The target is a PilZ domain-containing protein from Myxococcia: MPMAKKPDERRHFERIERRDTIKIKEYRYPERGRFQQARIIDLSAGGLQIETKRHFAEGTVLKIEMNFTGWQRYTPGFLKYFGTAAQRPLVVLAEVVRCLDQVPGHRYEVGVRFTGIDESHRRALVRFIRAEVLKR

The starting binder is a nanobody, numbered sequentially: QVQLVESGGGLVQPGGSLRLSCAASGSDISDYRMGWYRQAPGEQRESVASMTRFGIIYYADSVKGRFTISRDNAKNTVALQMNSLKPEDTAVYYCHAYDFDFRRSEEYWGQGTQVTVSS

Predicted starting complex, target first:
């Protein structure tokens, strides 16, 4: 699928469609509250779009736990720590860029930018996404 | 720069139908989340129907089963088929395009088209 080209700007990270269930919550000091489930719409190494059951204001910081299959094999030390399988979630902090109604009162599309991600995990995510794109 | 132009609004009796169309120019809509919003006098603009760039569709509860969103990437248009219209559907309907990017998102609105459902 061809990408739109803009003057002086280019996409930095590839995006892929995903439908994984993930966990999210508002990130505030002191940290409290329960994770709630959300569903990915698309994923990149710089951010994601998610389907949520609640509205989140722009600028809200979320803690996100993503445990989708296969990303861990691209992390440093994967085989050393887990051998045949790793079940560690990818944990990030992300800022809400936009929250759009999908079903008013019930469902929202939330775009977030990663603001707290370990760089080794970002690199793993880049490799994971590249591999997913190539599987076509 | 994307431009969105709605058409197909008008006056219709309760129980009637209308088909709204949104013609896009300036970019290929296949890369965008497309949606229809509406705003009645004195109320906030609300989502009516939307479709992700991957084709996942959502409807407001008040219109589910009566309205159908569709997109035609070859014609660069999005449509809203509105059946079994009710007076409560009276509003200005807006076409909306959105492309999330973690560095710089794009968002565009049409000028709106009036739909009036009245005896």
């Amino acid at each position: 699928m061809p990408m739109a080209k803009k003057p002086d700007e280019r996409r930095h990270f590839e995006r892929i469609e995903r439908r994984d269930t993930i966990k999210i919550k508002e990130y505030r000091y002191p940290e409290r509250g329960r994770f709630q489930q959300a569903r990915i719409i698309d994923l990149s190494a710089g951010g994601l779009q998610i389907e949520t059951k609640r509205h989140f204001a722009e600028g809200t910081v979320l803690k996100i736990e993503m445990n989708f299959t296969g990303w861990q094999r691209y992390t440093p030390g994967f085989l050393k720590y887990f051998g045949t399988a790793a079940q560690r979630p990818l944990v990030v902090l992300a800022e809400v860029v936009r929250c759009l109604d999908q079903v008013p009162g019930h469902r929202y599309e939330v775009g977030v930018r990663f603001t707290g991600i370990d760089e080794s995990h970002r690199r793993a995510l880049v490799r994971f996404i590249r591999a997913e794109v190539l599987k076509r | 720069q994307v431009q969105l132009v709605e058409s197909g609004g008008g006056l219709v009796q309760p129980g009637g139908s209308l088909r709204l169309s949104c013609a896009a120019s300036g970019s290929d809509i296949s890369d965008y989340r497309m949606g229809w919003y509406r705003q009645a006098p004195g109320e906030q603009r609300e989502s009516v129907a939307s479709m992700t760039r991957f084709g996942i569709i959502y409807y407001a509860d008040s219109v589910k089963g009566r309205f159908t969103i569709s997109r035609d990437n070859a014609k660069n248009t999005v449509a809203l088929q509105m059946n079994s219209l009710k007076p409560e559907d009276t509003a200005v309907y807006y076409c909306h395009a959105y492309d999330f990017d973690f560095r710089r998102s794009e968002e565009y609105w049409g000028q709106g088209t009036q739909v009036t459902v009245s005896s």

All structures and binding effects here are predictions from computer-modelled interfaces, not measurements.

What is the net effect on binding of changing the binder's phenylalanine 102 to asparagine, arginine 104 to histidine and glutamate 107 to phenylalanine?

Prediction: A large net loss. In CDR3, Phe102 originally rests against target Phe13, Gly46 and Arg113, Glu107 forms a salt bridge with target Arg98, and Arg104 has no steady partner. The variant finds no reliable pose, perhaps because it sacrifices both aromatic packing and a charge pair.

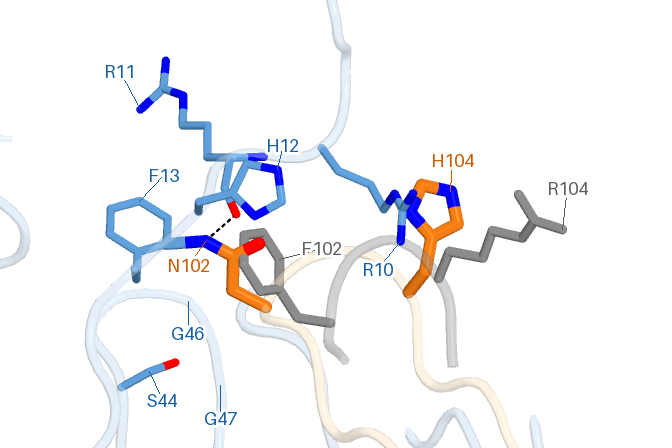
Phenylalanine 102 to asparagine and arginine 104 to histidine near target Arg10, Phe13 and Gly46, with old side chains gray, new ones orange and target residues blue. Here and below, any dashes link polar atoms that lie close in one sampled model; the text counts only contacts that most of the models share.

Do aspartate 31 to serine and threonine 52 to aspartate improve complementarity with the target?

Prediction: No, binding worsens greatly, and the pose becomes uncertain. Asp31 in CDR1 has no lasting contact, while Thr52 in CDR2 grazes target Ile41 and Glu109. A new carboxylate there may be repelled by that glutamate.

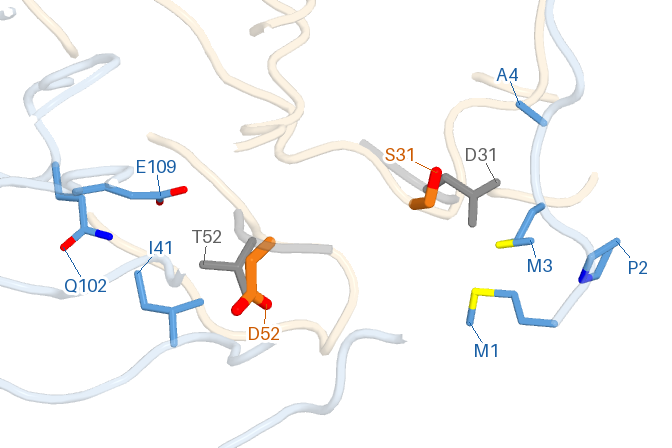
Threonine 52 to aspartate and aspartate 31 to serine, overlaid on the earlier pose with target Ile41 and Glu109.

Good or bad for binding: serine 105 to alanine?

Prediction: Good, and this design becomes the incumbent. The CDR3 serine has no steady contact, and alanine only brushes target Arg98. The benefit may come from the loop resettling: binder Phe102 leaves target Phe13 and Arg113 for Arg15, Asp42 and Ser44, although binder Phe100 loses target Leu48.

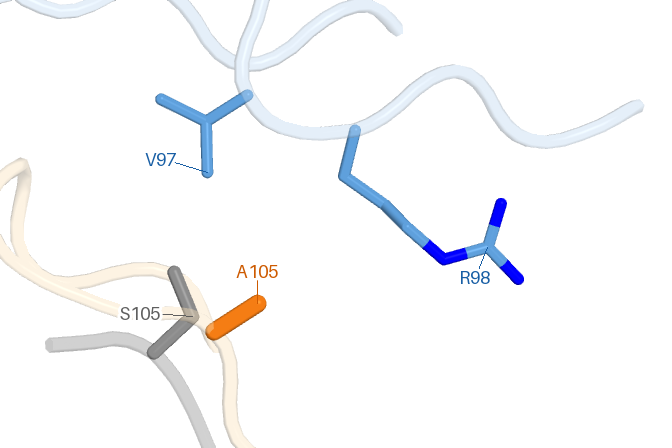
Serine 105 to alanine beside target Val97 and Arg98.

How do tyrosine 58 to glutamine and alanine 105 to tyrosine affect target engagement?

Prediction: Probably much weaker engagement. In CDR2, Gln58 trades packing against target Glu51, Gln102 and Val103 for hydrogen bonds to Glu51 and Arg107. Tyr105 leans on target Arg98. The binder's framework gains contacts with target Gln102, but its Arg33 releases target Leu100 and Asp101, suggesting a costly shift along that strand.

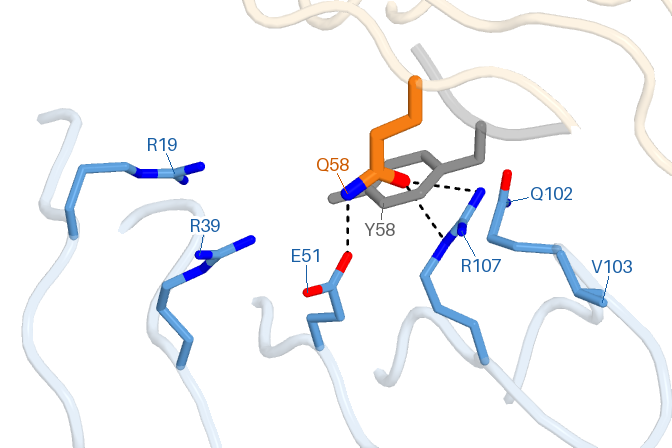
Tyrosine 58 to glutamine near target Glu51, Gln102, Val103 and Arg107.

What is the net effect on binding of phenylalanine 54 to tyrosine with phenylalanine 102 to proline?

Prediction: A net gain, and both substitutions carry forward. Tyr54 in CDR2 keeps the ring against target Glu17, Ile41 and Asp42 and adds a hydrogen bond to Asp42, a natural partner for its hydroxyl. Pro102 covers less surface than phenylalanine, but fits against target Gly46 and Arg113, hydrogen-bonds to the latter through its backbone, and may stiffen CDR3. Either change could account for the gain.

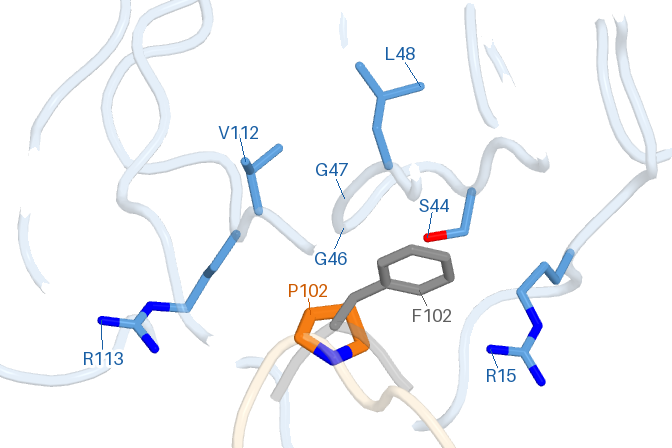
Phenylalanine 102 to proline near target Gly46, Gly47 and Arg113.

Is complementarity improved by tyrosine 32 to methionine, arginine 103 to proline and glutamate 107 to glutamine?

Prediction: No, binding worsens. Position 32 in CDR1 makes no steady contact either way, and Pro103 turns glancing contacts into packing on target Arg10. Neutral Gln107 still touches target Arg98 but cannot form the salt bridge. Binder Asp99 and Pro102 also lose their bonds to target Arg15 and Arg113, so weakened polar pairing is a plausible cause.

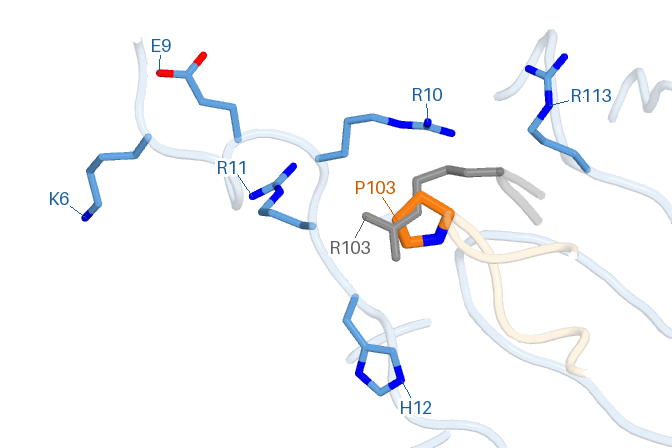
Arginine 103 to proline near target Arg10, Arg11 and His12.

Good or bad for binding: tyrosine 54 to leucine, tyrosine 98 to glutamate and phenylalanine 100 to glutamate?

Prediction: Very bad, with no dependable pose. Leucine cannot keep Tyr54's hydrogen bond to target Asp42. In the incumbent's CDR3, Tyr98 covers target Arg98 and Leu100, and Phe100 lies on target Gln49, Val97, Gly111 and Val112. Burying carboxylates against these partly nonpolar strand surfaces is probably costly.

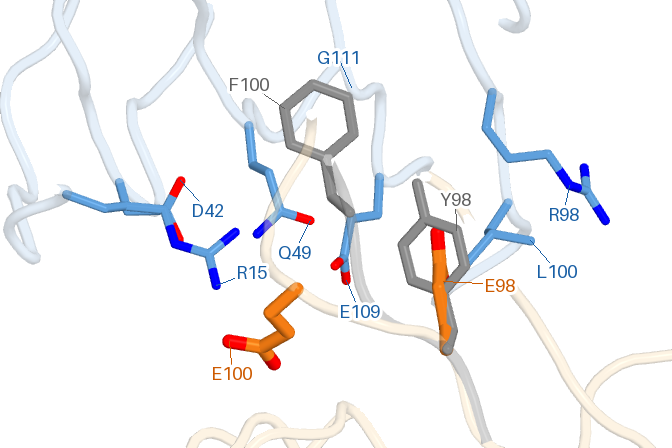
Phenylalanine 100 and tyrosine 98 to glutamate, overlaid on the earlier pose with target Gln49, Arg98, Leu100 and Gly111.

What follows for target engagement from threonine 52 to asparagine, isoleucine 56 to arginine and aspartate 99 to lysine?

Prediction: Probably stronger engagement, and all three join the incumbent. In CDR2, Arg56 retains isoleucine's packing on target Arg19, despite their like charges, and adds a salt bridge to target Glu17. Asn52 skims target Ile41 instead of Glu109. Lys99 gives up the salt bridge to target Arg15, but binder Phe100 now packs there and binder Arg53 no longer crowds it with positive charge. No one substitution can claim the credit.

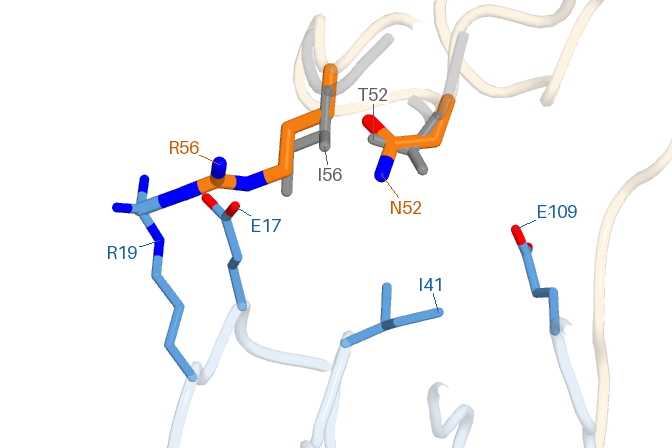
Isoleucine 56 to arginine and threonine 52 to asparagine near target Glu17, Arg19, Ile41 and Glu109.

What is the net effect on binding of tyrosine 98 to leucine with arginine 103 to serine?

Prediction: A large net loss. Leu98 keeps target Leu100 but loses target Arg98, which may prefer a flat ring. Ser103 still touches target Arg10 but drops arginine's hydrogen bonds to that residue's backbone and to target His12. Binder Arg33 and Arg56 also lose polar contacts.

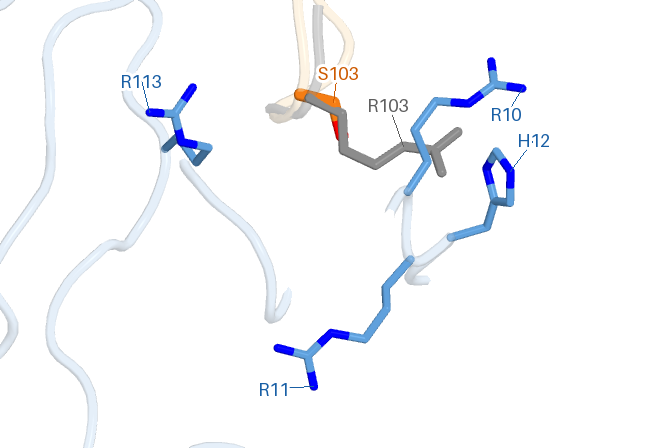
Arginine 103 to serine near target Arg10 and His12.

Does tyrosine 58 to asparagine improve complementarity?

Prediction: No, binding is essentially unchanged, and the incumbent stays. Asn58 preserves packing on target Gln102 and hydrogen-bonds to target Arg107 instead of Glu51, so the ring seems dispensable. Binder Arg56 loses its salt bridge to target Glu17 at no evident net cost.

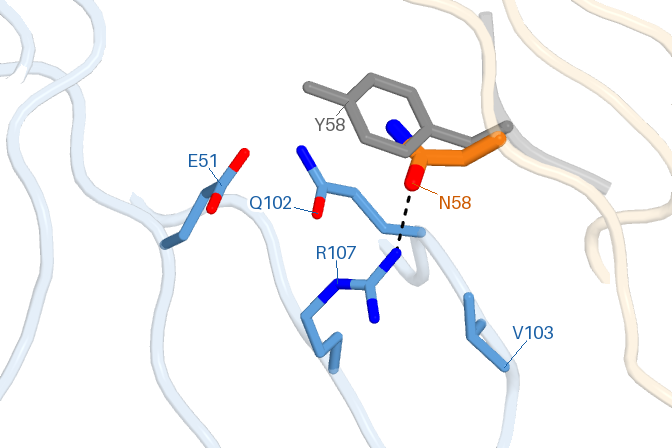
Tyrosine 58 to asparagine near target Glu51, Gln102 and Arg107.

Good or bad for binding: tyrosine 58 to arginine, phenylalanine 100 to tryptophan and arginine 103 to lysine?

Prediction: Very bad. Arg58 loses target Glu51 and Gln102 and sits near the like-charged target Arg107. Bulkier Trp100 keeps most of phenylalanine's contacts but exchanges target Val97 for Gly47. Lys103 loses arginine's hydrogen bonds and only grazes target Arg10. Repulsion and altered packing may both contribute.

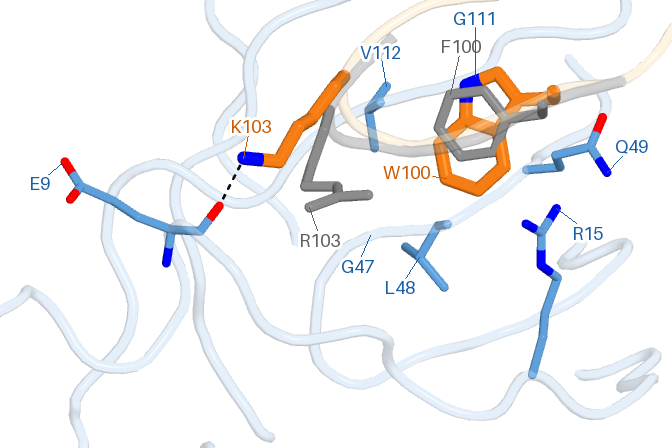
Phenylalanine 100 to tryptophan and arginine 103 to lysine near target Arg15, Leu48, Gln49 and Val112.

What do serine 50 to arginine and proline 102 to aspartate mean for target engagement?

Prediction: Probably weaker engagement. Arg50 in CDR2 hydrogen-bonds to target Gln102, where serine has no steady contact. Asp102 gains a salt bridge to target Arg15 and hydrogen bonds to Ser44 and Gly47, but leaves Arg113. Meanwhile binder Arg33 loses target Leu100 and Asp101, and binder Ser47 loses target Pro104. The new bonds apparently fail to repay those losses.

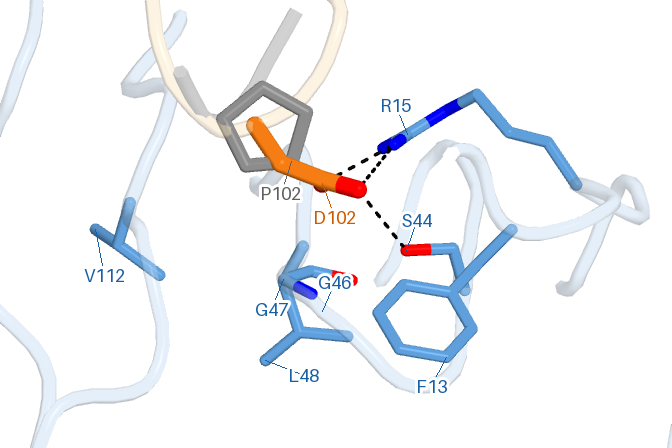
Proline 102 to aspartate near target Arg15, Ser44 and Gly47.

What is the net effect on binding of tyrosine 59 to glutamate with tyrosine 98 to arginine?

Prediction: A large net loss, with no convincing pose. Tyr59 in CDR2 only brushes target Val103, so position 98 is the likelier cause: arginine removes the ring from target Leu100 and would put positive charge beside target Arg98.

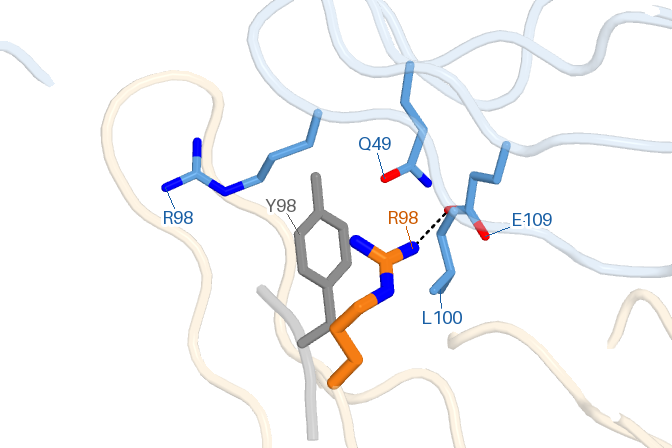
Tyrosine 98 to arginine near target Arg98, Leu100 and Glu109.

Do tyrosine 59 to asparagine and arginine 103 to threonine improve complementarity?

Prediction: No, binding stays about the same, and neither is kept. Asn59 remains peripheral, skimming target Gln102 and Val103. Thr103 abandons target Arg10 and His12 and just reaches Arg113. Those lost contacts appear expendable, which points toward binder position 98 as the trouble in the earlier leucine and serine design.

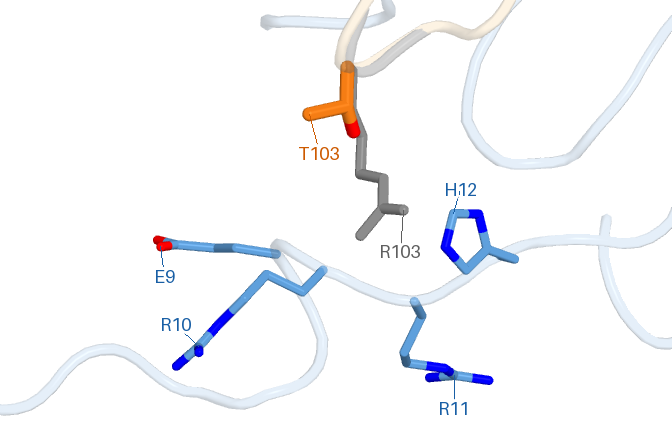
Arginine 103 to threonine near target Arg10 and His12.

Good or bad for binding: tyrosine 54 to glutamate, tyrosine 58 to glutamate and tyrosine 98 to aspartate?

Prediction: Very bad, and no trustworthy pose emerges. Three packing rings disappear, including the one over target Arg98 and Leu100. Repulsion is also likely, since Glu54 would face target Glu17 and Asp42, and Glu58 would face target Glu51.

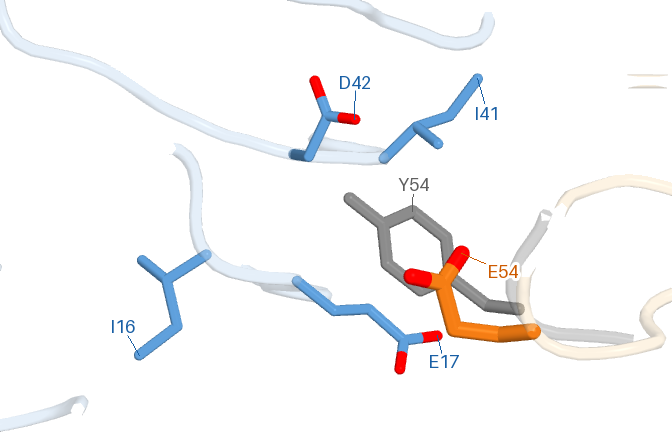
Tyrosine 54 to glutamate, overlaid on the earlier pose with target Glu17, Ile41 and Asp42.

The best design adds Asn52, Tyr54, Arg56, Lys99, Pro102 and Ala105 to the starting nanobody and is predicted to bind far better, with a confidently modelled interface: QVQLVESGGGLVQPGGSLRLSCAASGSDISDYRMGWYRQAPGEQRESVASMNRYGRIYYADSVKGRFTISRDNAKNTVALQMNSLKPEDTAVYYCHAYKFDPRRAEEYWGQGTQVTVSS

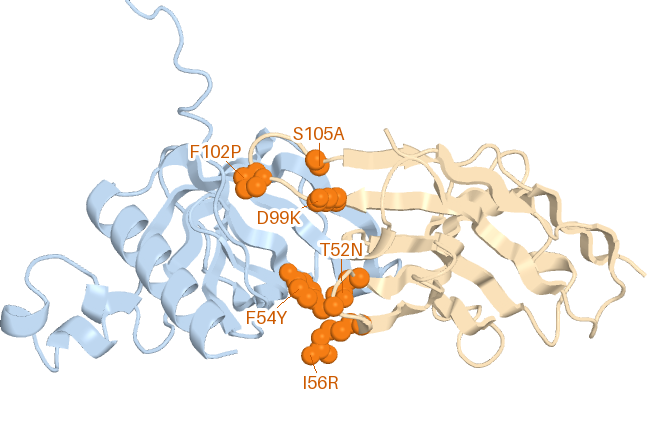
The final complex, with the target pale blue, the binder pale orange and substituted side chains as orange spheres.

The predictions favor an aromatic core in the binder: Tyr98 over target Arg98 and Leu100, Phe100 on the patch around target Leu48 and Val112, and Tyr54 bonded to target Asp42. Every design replacing these fares much worse, though none is changed alone. Around them, the favored arrangement keeps binder Arg33 on target Leu100, Asp101 and Glu109, binder Glu107 paired with target Arg98, compact Pro102 against target Gly46 and Arg113, and a small residue at binder position 105. Binder positions 58, 59 and 103 can accept certain smaller polar residues. The predictions discourage acids at binder positions 52 and 54, arginine at 58, charges at 98 or 100, and new polar contacts won at the expense of Arg33's hold.